# Mutating a minibinder against a methyl-accepting chemotaxis protein

The target is a methyl-accepting chemotaxis protein from Gammaproteobacteria, possibly just one domain of it.

Target sequence: MNEITDMNAQIAAAVEQQGAVSEGINRGISSIRESADANVRTGQNNFHSATSVERLSNALSELARQFWDKRK

Starting binder sequence: SELAKLMDANNKKTDIIDEIYKKIAKLIKELFKVMADAAASDDSDDDEADAKAAKAIAKLLKQIADLVKELKKNTGEEQDIIKKITKIVANL

The two are predicted to dock like this:
């Protein structure tokens, strides 16, 4: 009776410990995923912003051309 | 790990890109200042001053264009790193 009850308690404790370790691993993976997703968003924003800055550079060249055309 | 190395490479590339943005912003401010100073100097008969201003504006525009090329190169290289990161994250 007591030997079986003690074995069941040891199994329950082992199962609970396995669950806690699994949750810790899952939180670690989630943290890594969140950091990686932030890096991806930053890179996509940099790429999009670079396109906008290229368009701005072209517009500045045109503005400078108009500036001098008016003075001529 | 592979992911950690890629994220470190991405962070270093982002630092380079941020520095390029700062340089471009500074040159744009200088460009507007040169253009504003030229416009405020209303003496249209001073051909030497106009030529000097035109030369300064052309130099700034070329510096900006060169940095934009460098910016596009570095953001393209960062996108290559991002593709690898995205693939690894999809398998987590």
């Amino acid at each position: 009776m007591n030997e079986i009850t003690d074995m069941n308690a040891q199994i329950a404790a082992a199962v609970e410990q396995q669950g806690a370790v699994s949750e810790g691993i899952n939180r670690g993976i989630s943290s890594i995923r969140e950091s990686a997703d932030a890096n991806v968003r930053t890179g996509q924003n940099n790429f999009h912003s670079a396109t906008s800055v290229e368009r701005l550079s072209n517009a500045l060249s045109e503005l400078a051309r108009q500036f001098w055309d008016k003075r001529k | 790990s592979e992911l950690a190395k890629l994220m470190d490479a991405n962070n270093k590339k982002t630092d380079i890109i941020d520095e390029i943005y700062k340089k471009i912003a500074k040159l744009i401010k200088e460009l507007f200042k040169v253009m504003a100073d030229a416009a405020a100097s209303d003496d249209s008969d001073d051909d030497e001053a106009d030529a000097k201003a035109a030369k300064a504006i052309a130099k700034l525009l070329k510096q900006i264009a060169d940095l934009v090329k460098e910016l596009k190169k570095n953001t393209g290289e960062e996108q290559d790193i991002i593709k690898k990161i995205t693939k690894i994250v999809a398998n987590l």

All structures and binding outcomes here are predicted by computation, not measured.

## The binder's tail and loop

What does mutating valine 89 to tyrosine do, near the end of the binder's second helix, where its backbone hydrogen-bonds to the target's Arg33?

Result: Predicted binding is weaker than for the starting baseline. The mutant cannot be placed reliably on the target, perhaps because the ring is too bulky here.

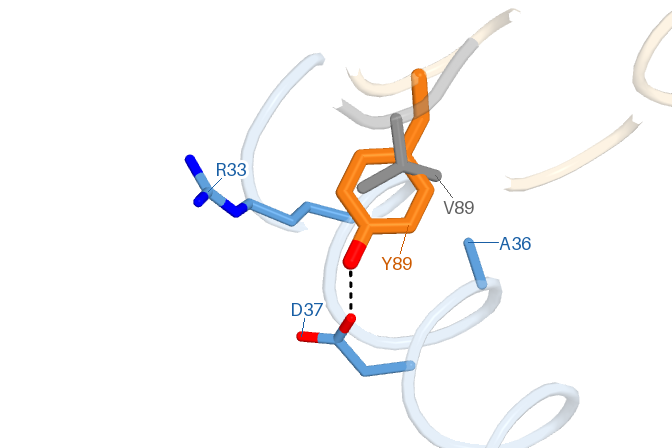
Valine 89 to tyrosine near Arg33, Ala36 and Asp37, with the old side chain gray, the new one orange and target residues blue. In every panel, a dashed line is a polar contact in that particular model; the text counts only contacts that most of the models share.

What about serine 44 to asparagine, at a binder loop position with no lasting target contact?

Result: Computed binding is essentially unchanged, and the baseline stays. Asn44 also keeps clear of the target, so the swap probably matters little.

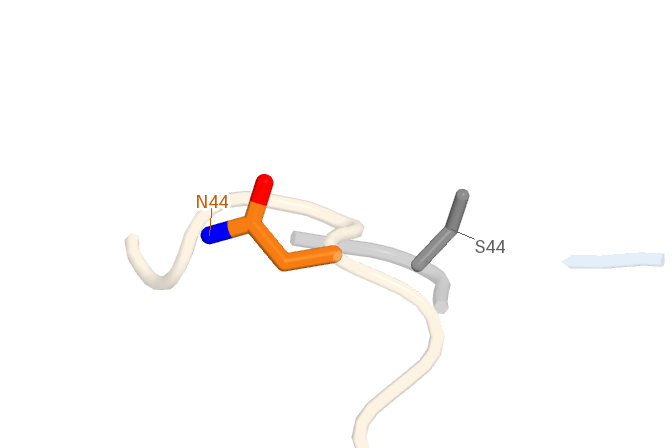
Serine 44 to asparagine, with the old binder overlaid on the new pose and no target residue close enough to draw.

## Along the two binder helices

How does leucine 31 to glutamine fare, where the binder's first helix rests against the target's Leu60?

Result: The modelled interface deteriorates. Gln31 only grazes the target's Leu60 and Ala64, and a polar amide is probably a poor cover for this hydrophobic patch.

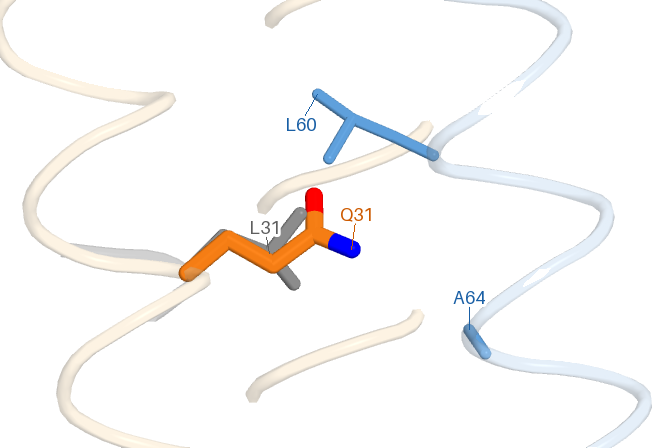
Leucine 31 to glutamine beside the target's Leu60 and Ala64.

What follows from combining alanine 39 to lysine, leucine 71 to isoleucine and leucine 92 to threonine? On the target, the alanine brushes Phe67 and Arg71, the first leucine meets Ala50 and Val53, and the second lies against Arg33, hydrogen-bonding through backbone.

Result: Computed binding goes down. The binder's Lys39 settles against Phe67, but Ile71 loses Val53 and Thr92 lets go of Arg33. Those losses may outweigh the gain, though no mutation is tested alone.

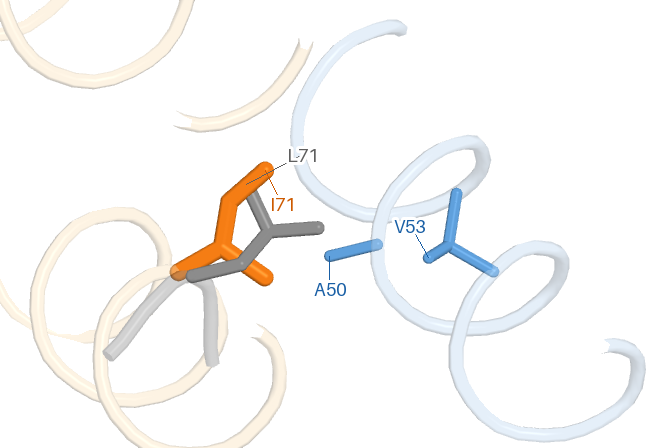
Leucine 71 to isoleucine beside the target's Ala50 and Val53.

What happens with valine 68 to lysine, in the binder's second helix, where the valine leans on the target's Glu54?

Result: The mutation is predicted to impair binding, and no dependable bound arrangement emerges. Lysine could in principle pair with glutamate, but this site may need a compact side chain more than a complementary charge.

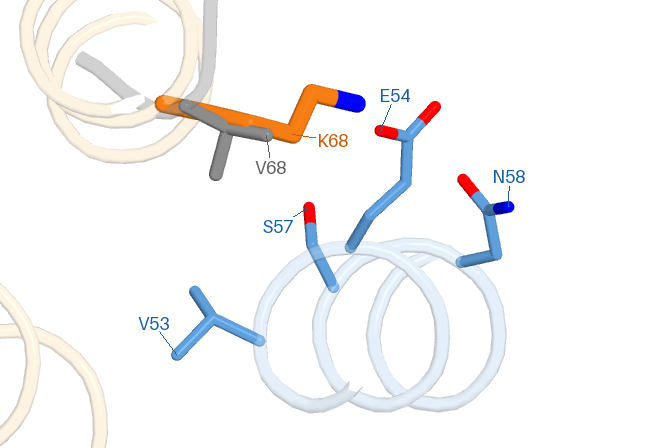
Valine 68 to lysine among the target's Val53, Glu54, Ser57 and Asn58.

And alanine 54 to lysine, where the same helix touches the target's Trp68?

Result: Predicted binding is stronger, and this mutant becomes the baseline. Lys54 still touches Trp68, while the binder's Thr75 loses the target's Phe47, so the contacts alone do not explain the gain. The longer side chain may cover more of the tryptophan ring.

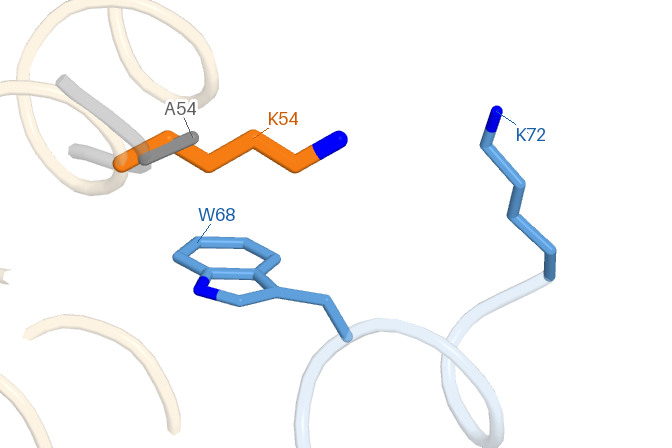
Alanine 54 to lysine near the target's Trp68 and Lys72.

What comes of glutamate 78 to arginine, given that the glutamate hydrogen-bonds to the target's Asn46?

Result: Computed binding falls sharply, leaving the binder's placement uncertain. Arginine is longer, oppositely charged and unable to accept a hydrogen bond with its side chain, any of which could spoil the fit.

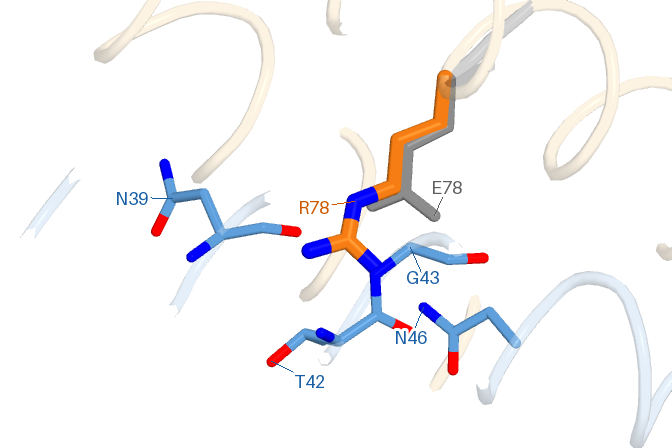
Glutamate 78 to arginine, overlaid on the earlier pose, near the target's Asn39, Thr42, Gly43 and Asn46.

How does the binder respond to alanine 38 to valine, where its first helix meets the target's Phe67 and forms a backbone hydrogen bond with Arg71?

Result: The modelled interface improves, so Val38 joins the baseline. It keeps the hydrogen bond and lies against Phe67, Trp68 and Arg71. Its extra methyl groups likely fill space beside the aromatic rings.

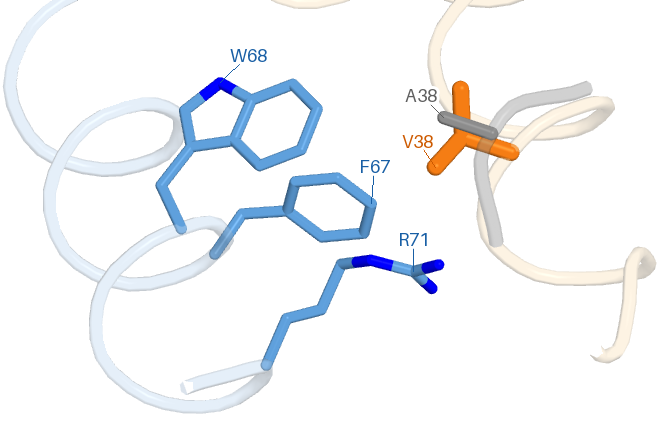
Alanine 38 to valine against the target's Phe67, Trp68 and Arg71.

## The binder's termini and helix faces

What is the joint effect of methionine 7 to lysine, leucine 31 to methionine and leucine 92 to alanine? Position 7 covers the target's Ser35 and Ala36, position 31 meets Leu60, and position 92 touches Ile29 and hydrogen-bonds to Arg33 through backbone.

Result: Predicted binding is weaker. Met31 retains Leu60, but Lys7 only skims Ser35 and Ala92 loses its hold. Reduced hydrophobic cover at the binder's termini is a plausible cause.

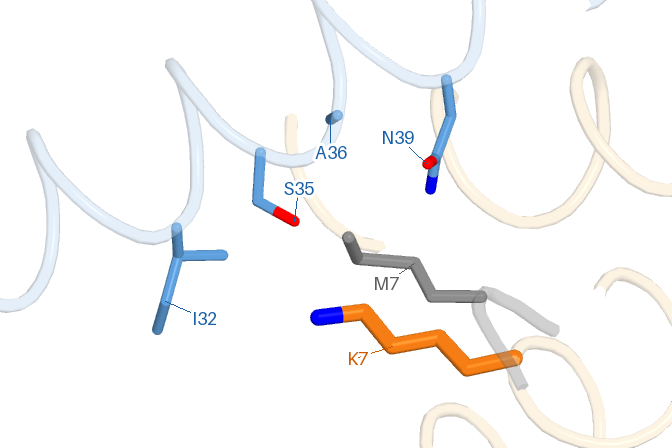
Methionine 7 to lysine near the target's Ile32, Ser35, Ala36 and Asn39.

What about leucine 3 to alanine, isoleucine 17 to methionine and lysine 72 to alanine? The original residues touch the target's Ile32, Asn46 and Glu54 respectively, the lysine through a salt bridge.

Result: The modelled interface deteriorates badly, with no trustworthy docking. Ala72 cannot form the salt bridge and Ala3 offers less hydrophobic surface, but the effects cannot be separated.

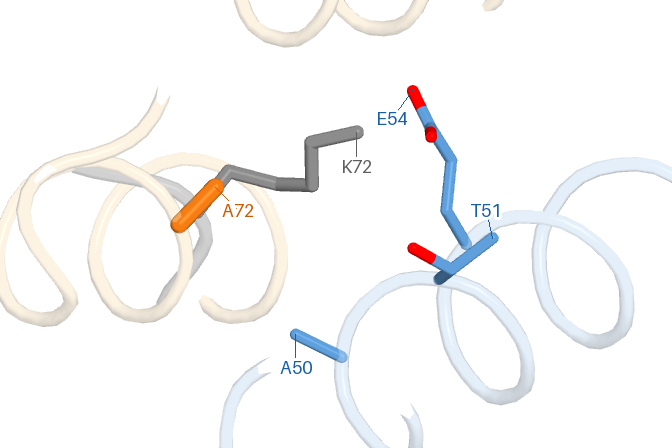
Lysine 72 to alanine, overlaid on the earlier pose, near the target's Ala50, Thr51 and Glu54.

## Around the target's Trp68

Does lysine 54 to arginine matter, with the lysine lying against the target's Trp68?

Result: Computed binding holds about level, and the baseline keeps lysine. Arg54 touches the same ring, suggesting that either long, positive side chain serves.

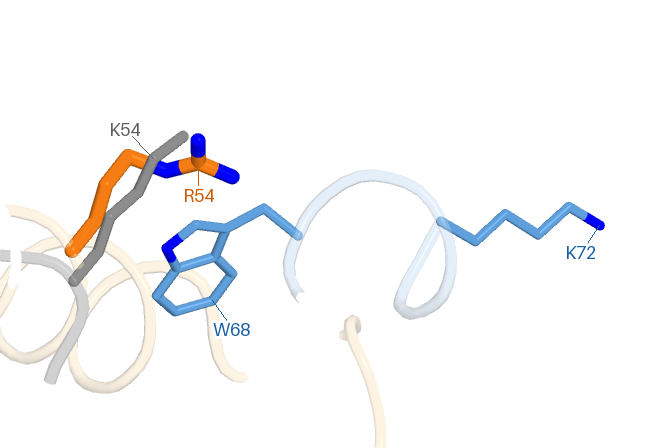
Lysine 54 to arginine near the target's Trp68 and Lys72.

How do isoleucine 57 to methionine and glutamate 78 to glutamine work together? The isoleucine touches the target's Trp68, and the glutamate hydrogen-bonds to its Asn46.

Result: The pair is predicted to improve binding, and both enter the baseline. Met57 spans Ala64 and Trp68, while Gln78 keeps the Asn46 bond and touches Gly43. The binder's Asn10 also gains hydrogen bonds to the target's Asn39. Methionine's flexible reach and glutamine's neutral amide could each contribute.

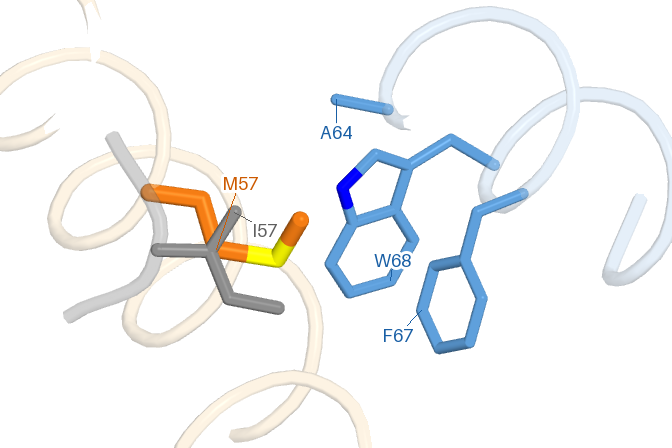
Isoleucine 57 to methionine beside the target's Ala64, Phe67 and Trp68.

## From the target's Ile32 to Ser61

What happens on combining leucine 3 to serine, lysine 72 to glutamine and isoleucine 85 to phenylalanine? The leucine brushes the target's Ile32 and Ala36, the lysine forms a salt bridge with Glu54, and the isoleucine rests on Val40.

Result: Predicted binding is much weaker. Ser3 disengages, Gln72 makes just a hydrogen bond to Glu54, and Phe85 meets Ala36 instead of Val40. This again suggests that Leu3 or Lys72 matters, although the bulky ring could also be responsible.

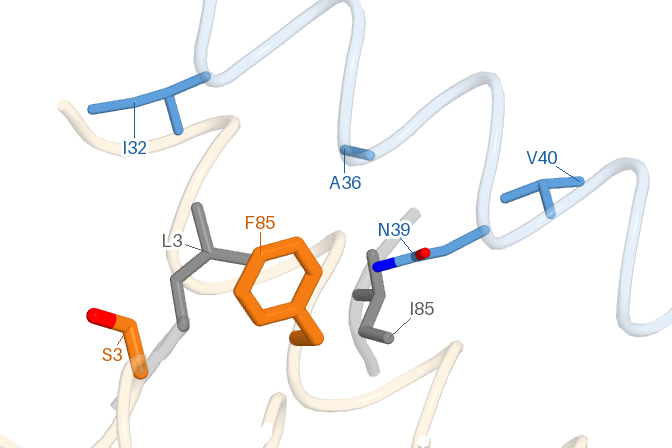
Isoleucine 85 to phenylalanine and leucine 3 to serine near the target's Ile32, Ala36, Asn39 and Val40.

What do alanine 65 to leucine and threonine 75 to proline do? The alanine lightly touches the target's Ser57, and the threonine nestles against Asn46, Phe47 and Ala50.

Result: Computed binding goes down steeply. The binder shifts, Leu65 makes only glancing contacts, and Pro75 loses Ala50. Hydrogen bonds from the binder's Tyr21 and Gln79 to the target's backbone disappear. Proline lacks the backbone hydrogen a helix needs, making it the likelier culprit.

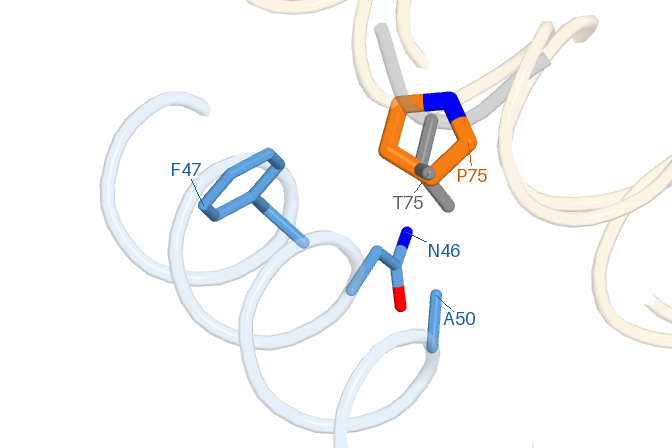
Threonine 75 to proline beside the target's Asn46, Phe47 and Ala50.

How does asparagine 10 to tyrosine fare, where the binder's first helix hydrogen-bonds to the side chain and backbone of the target's Asn39?

Result: The modelled interface deteriorates. Tyr10 bonds to the backbone of Asn39 and Gly43 and touches Thr42, but the binder's Met7 and Asn11 lose their contacts with Asn39. The ring may gain its reach at its neighbors' expense.

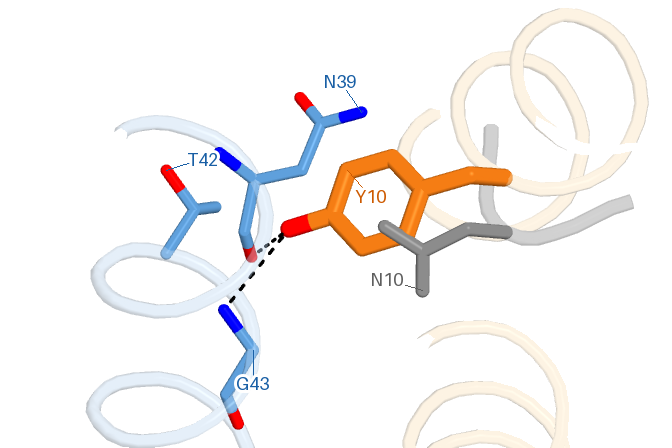
Asparagine 10 to tyrosine near the target's Asn39, Thr42 and Gly43.

And valine 68 to threonine, where the valine sits against the target's Glu54?

Result: Predicted binding scarcely moves, so valine stays. Thr68 touches Val53 and Glu54. Threonine shares valine's compact, branched shape, which may be why it is tolerated where lysine is not.

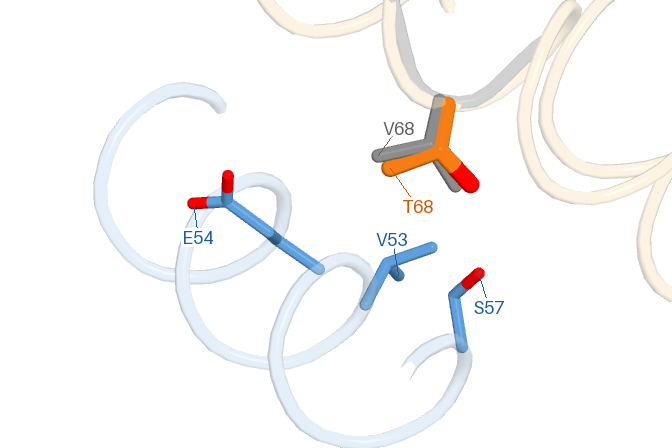
Valine 68 to threonine near the target's Val53, Glu54 and Ser57.

What follows from asparagine 10 to serine, glutamine 79 to methionine and isoleucine 82 to valine? The asparagine hydrogen-bonds to the target's Asn39, the glutamine bonds to Gly43's backbone and touches Phe47, and the isoleucine covers Val40 and Gly43.

Result: Computed binding goes up, and all three are carried forward. Ser10 still bonds to Asn39, Met79 lies along Gln44 and Phe47, and Val82 keeps Val40. The binder's Ile85 gains the target's Ala36. Methionine may suit the aromatic ring, and the smaller residues may let the helices settle closer, but none can be credited individually.

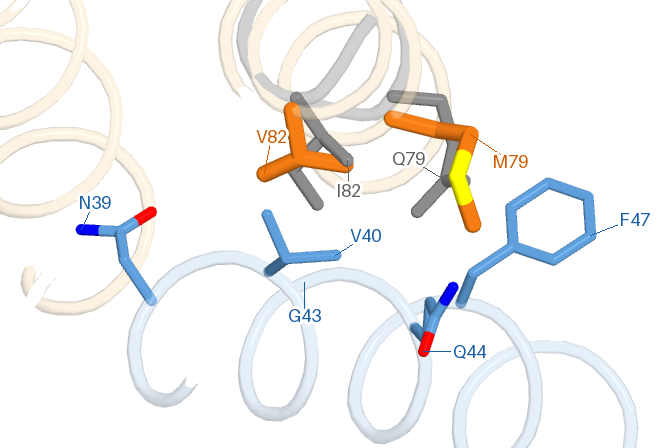
Glutamine 79 to methionine and isoleucine 82 to valine along the target's Asn39, Val40, Gly43, Gln44 and Phe47.

## The hydrophobic patches and the loop

What is the effect of phenylalanine 32 to isoleucine, lysine 54 to glycine and valine 82 to leucine? The phenylalanine covers the target's Leu60 and Leu63, the lysine Trp68, and the valine Val40.

Result: This mutant is predicted to impair binding severely. Leu82 spreads across Asn39, Val40 and Gly43, but Ile32 loses steady contact and Gly54 hardly reaches Trp68. Exposing those hydrophobic patches probably costs binding, and glycine may also loosen the helix.

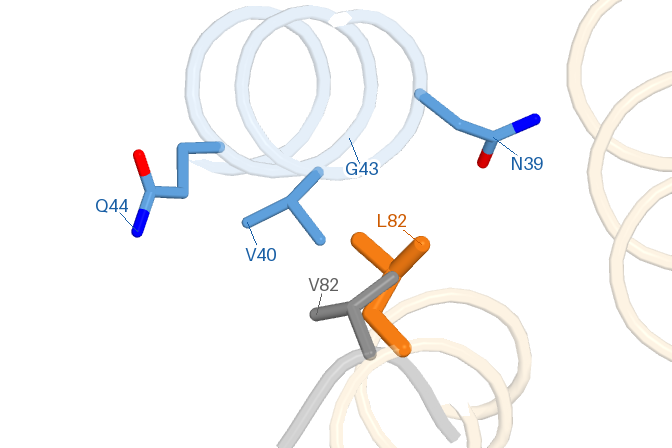
Valine 82 to leucine near the target's Asn39, Val40, Gly43 and Gln44.

What about isoleucine 28 to valine with aspartate 46 to proline? The isoleucine touches the target's Leu60, while the aspartate sits in the binder's loop without steady target contact.

Result: The modelled interface is about as good as before, and the baseline stands. Val28 still reaches Leu60, and Pro46 stays off the target. A loop probably accommodates proline more easily than a helix does.

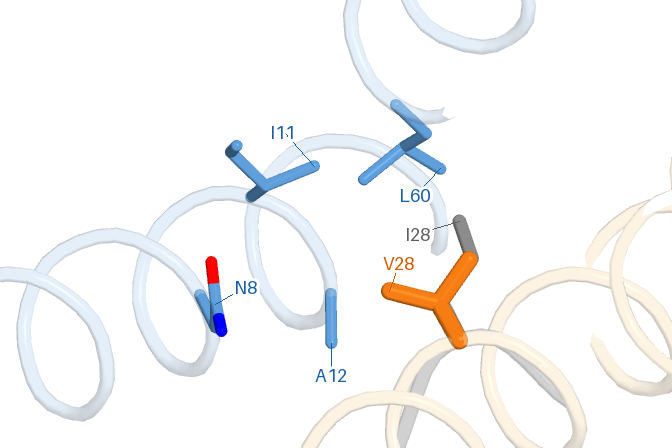
Isoleucine 28 to valine, with the old binder overlaid on the new pose, near the target's Asn8, Ile11, Ala12 and Leu60.

## What this target wants from a binder

The best design carries Ser10, Val38, Lys54, Met57, Gln78, Met79 and Val82. Its interface is confidently modelled, and its predicted binding is far stronger than the starting binder's.

Final binder sequence: SELAKLMDASNKKTDIIDEIYKKIAKLIKELFKVMADVAASDDSDDDEADAKAKKAMAKLLKQIADLVKELKKNTGEQMDIVKKITKIVANL

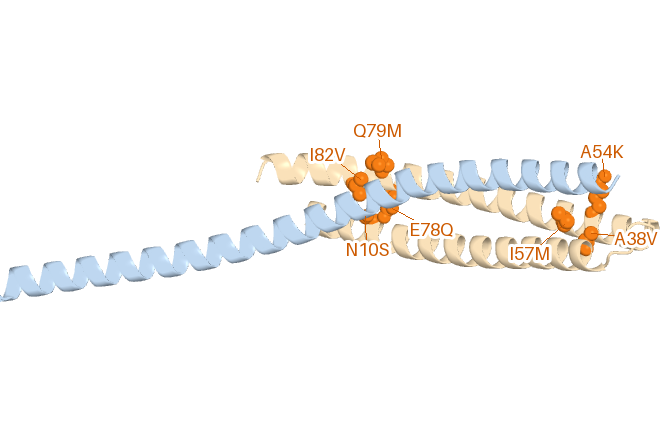
The whole final complex, with the target pale blue, the binder pale orange and side chains that differ from the start as orange spheres.

The predictions favor two intact helices laid along the target's helical surface. The target's Leu60, Leu63 and Phe67 suit hydrophobic cover from the binder's Ile28, Leu31, Phe32 and Met35. Around the target's Trp68, the clearest gains come from valine at binder position 38 and lysine at 54, where arginine does about as well. Met57 helps cover the ring, and the binder's Asp50 pairs with the target's Arg71.

Mid-interface, the favored design holds the target's Val53 with binder residues Tyr21, Ile24 and Leu71. It meets the target's Glu54 with a compact residue at 68 and a salt bridge from the binder's Lys72. Further along, Gln78 and Ser10 hydrogen-bond to the target's Asn46 and Asn39, while Met79 covers its Phe47 and Val82 and Ile85 its Val40. These last choices are supported only in combination.

The predictions disfavor tyrosine at binder positions 10 and 89, lysine at 68, arginine at 78 and glutamine at 31. With less certainty, they also argue against proline or glycine in the contacting helices, losing the Lys72 salt bridge, and replacing the hydrophobic Leu3, Met7, Phe32 or Leu92 with smaller or polar residues.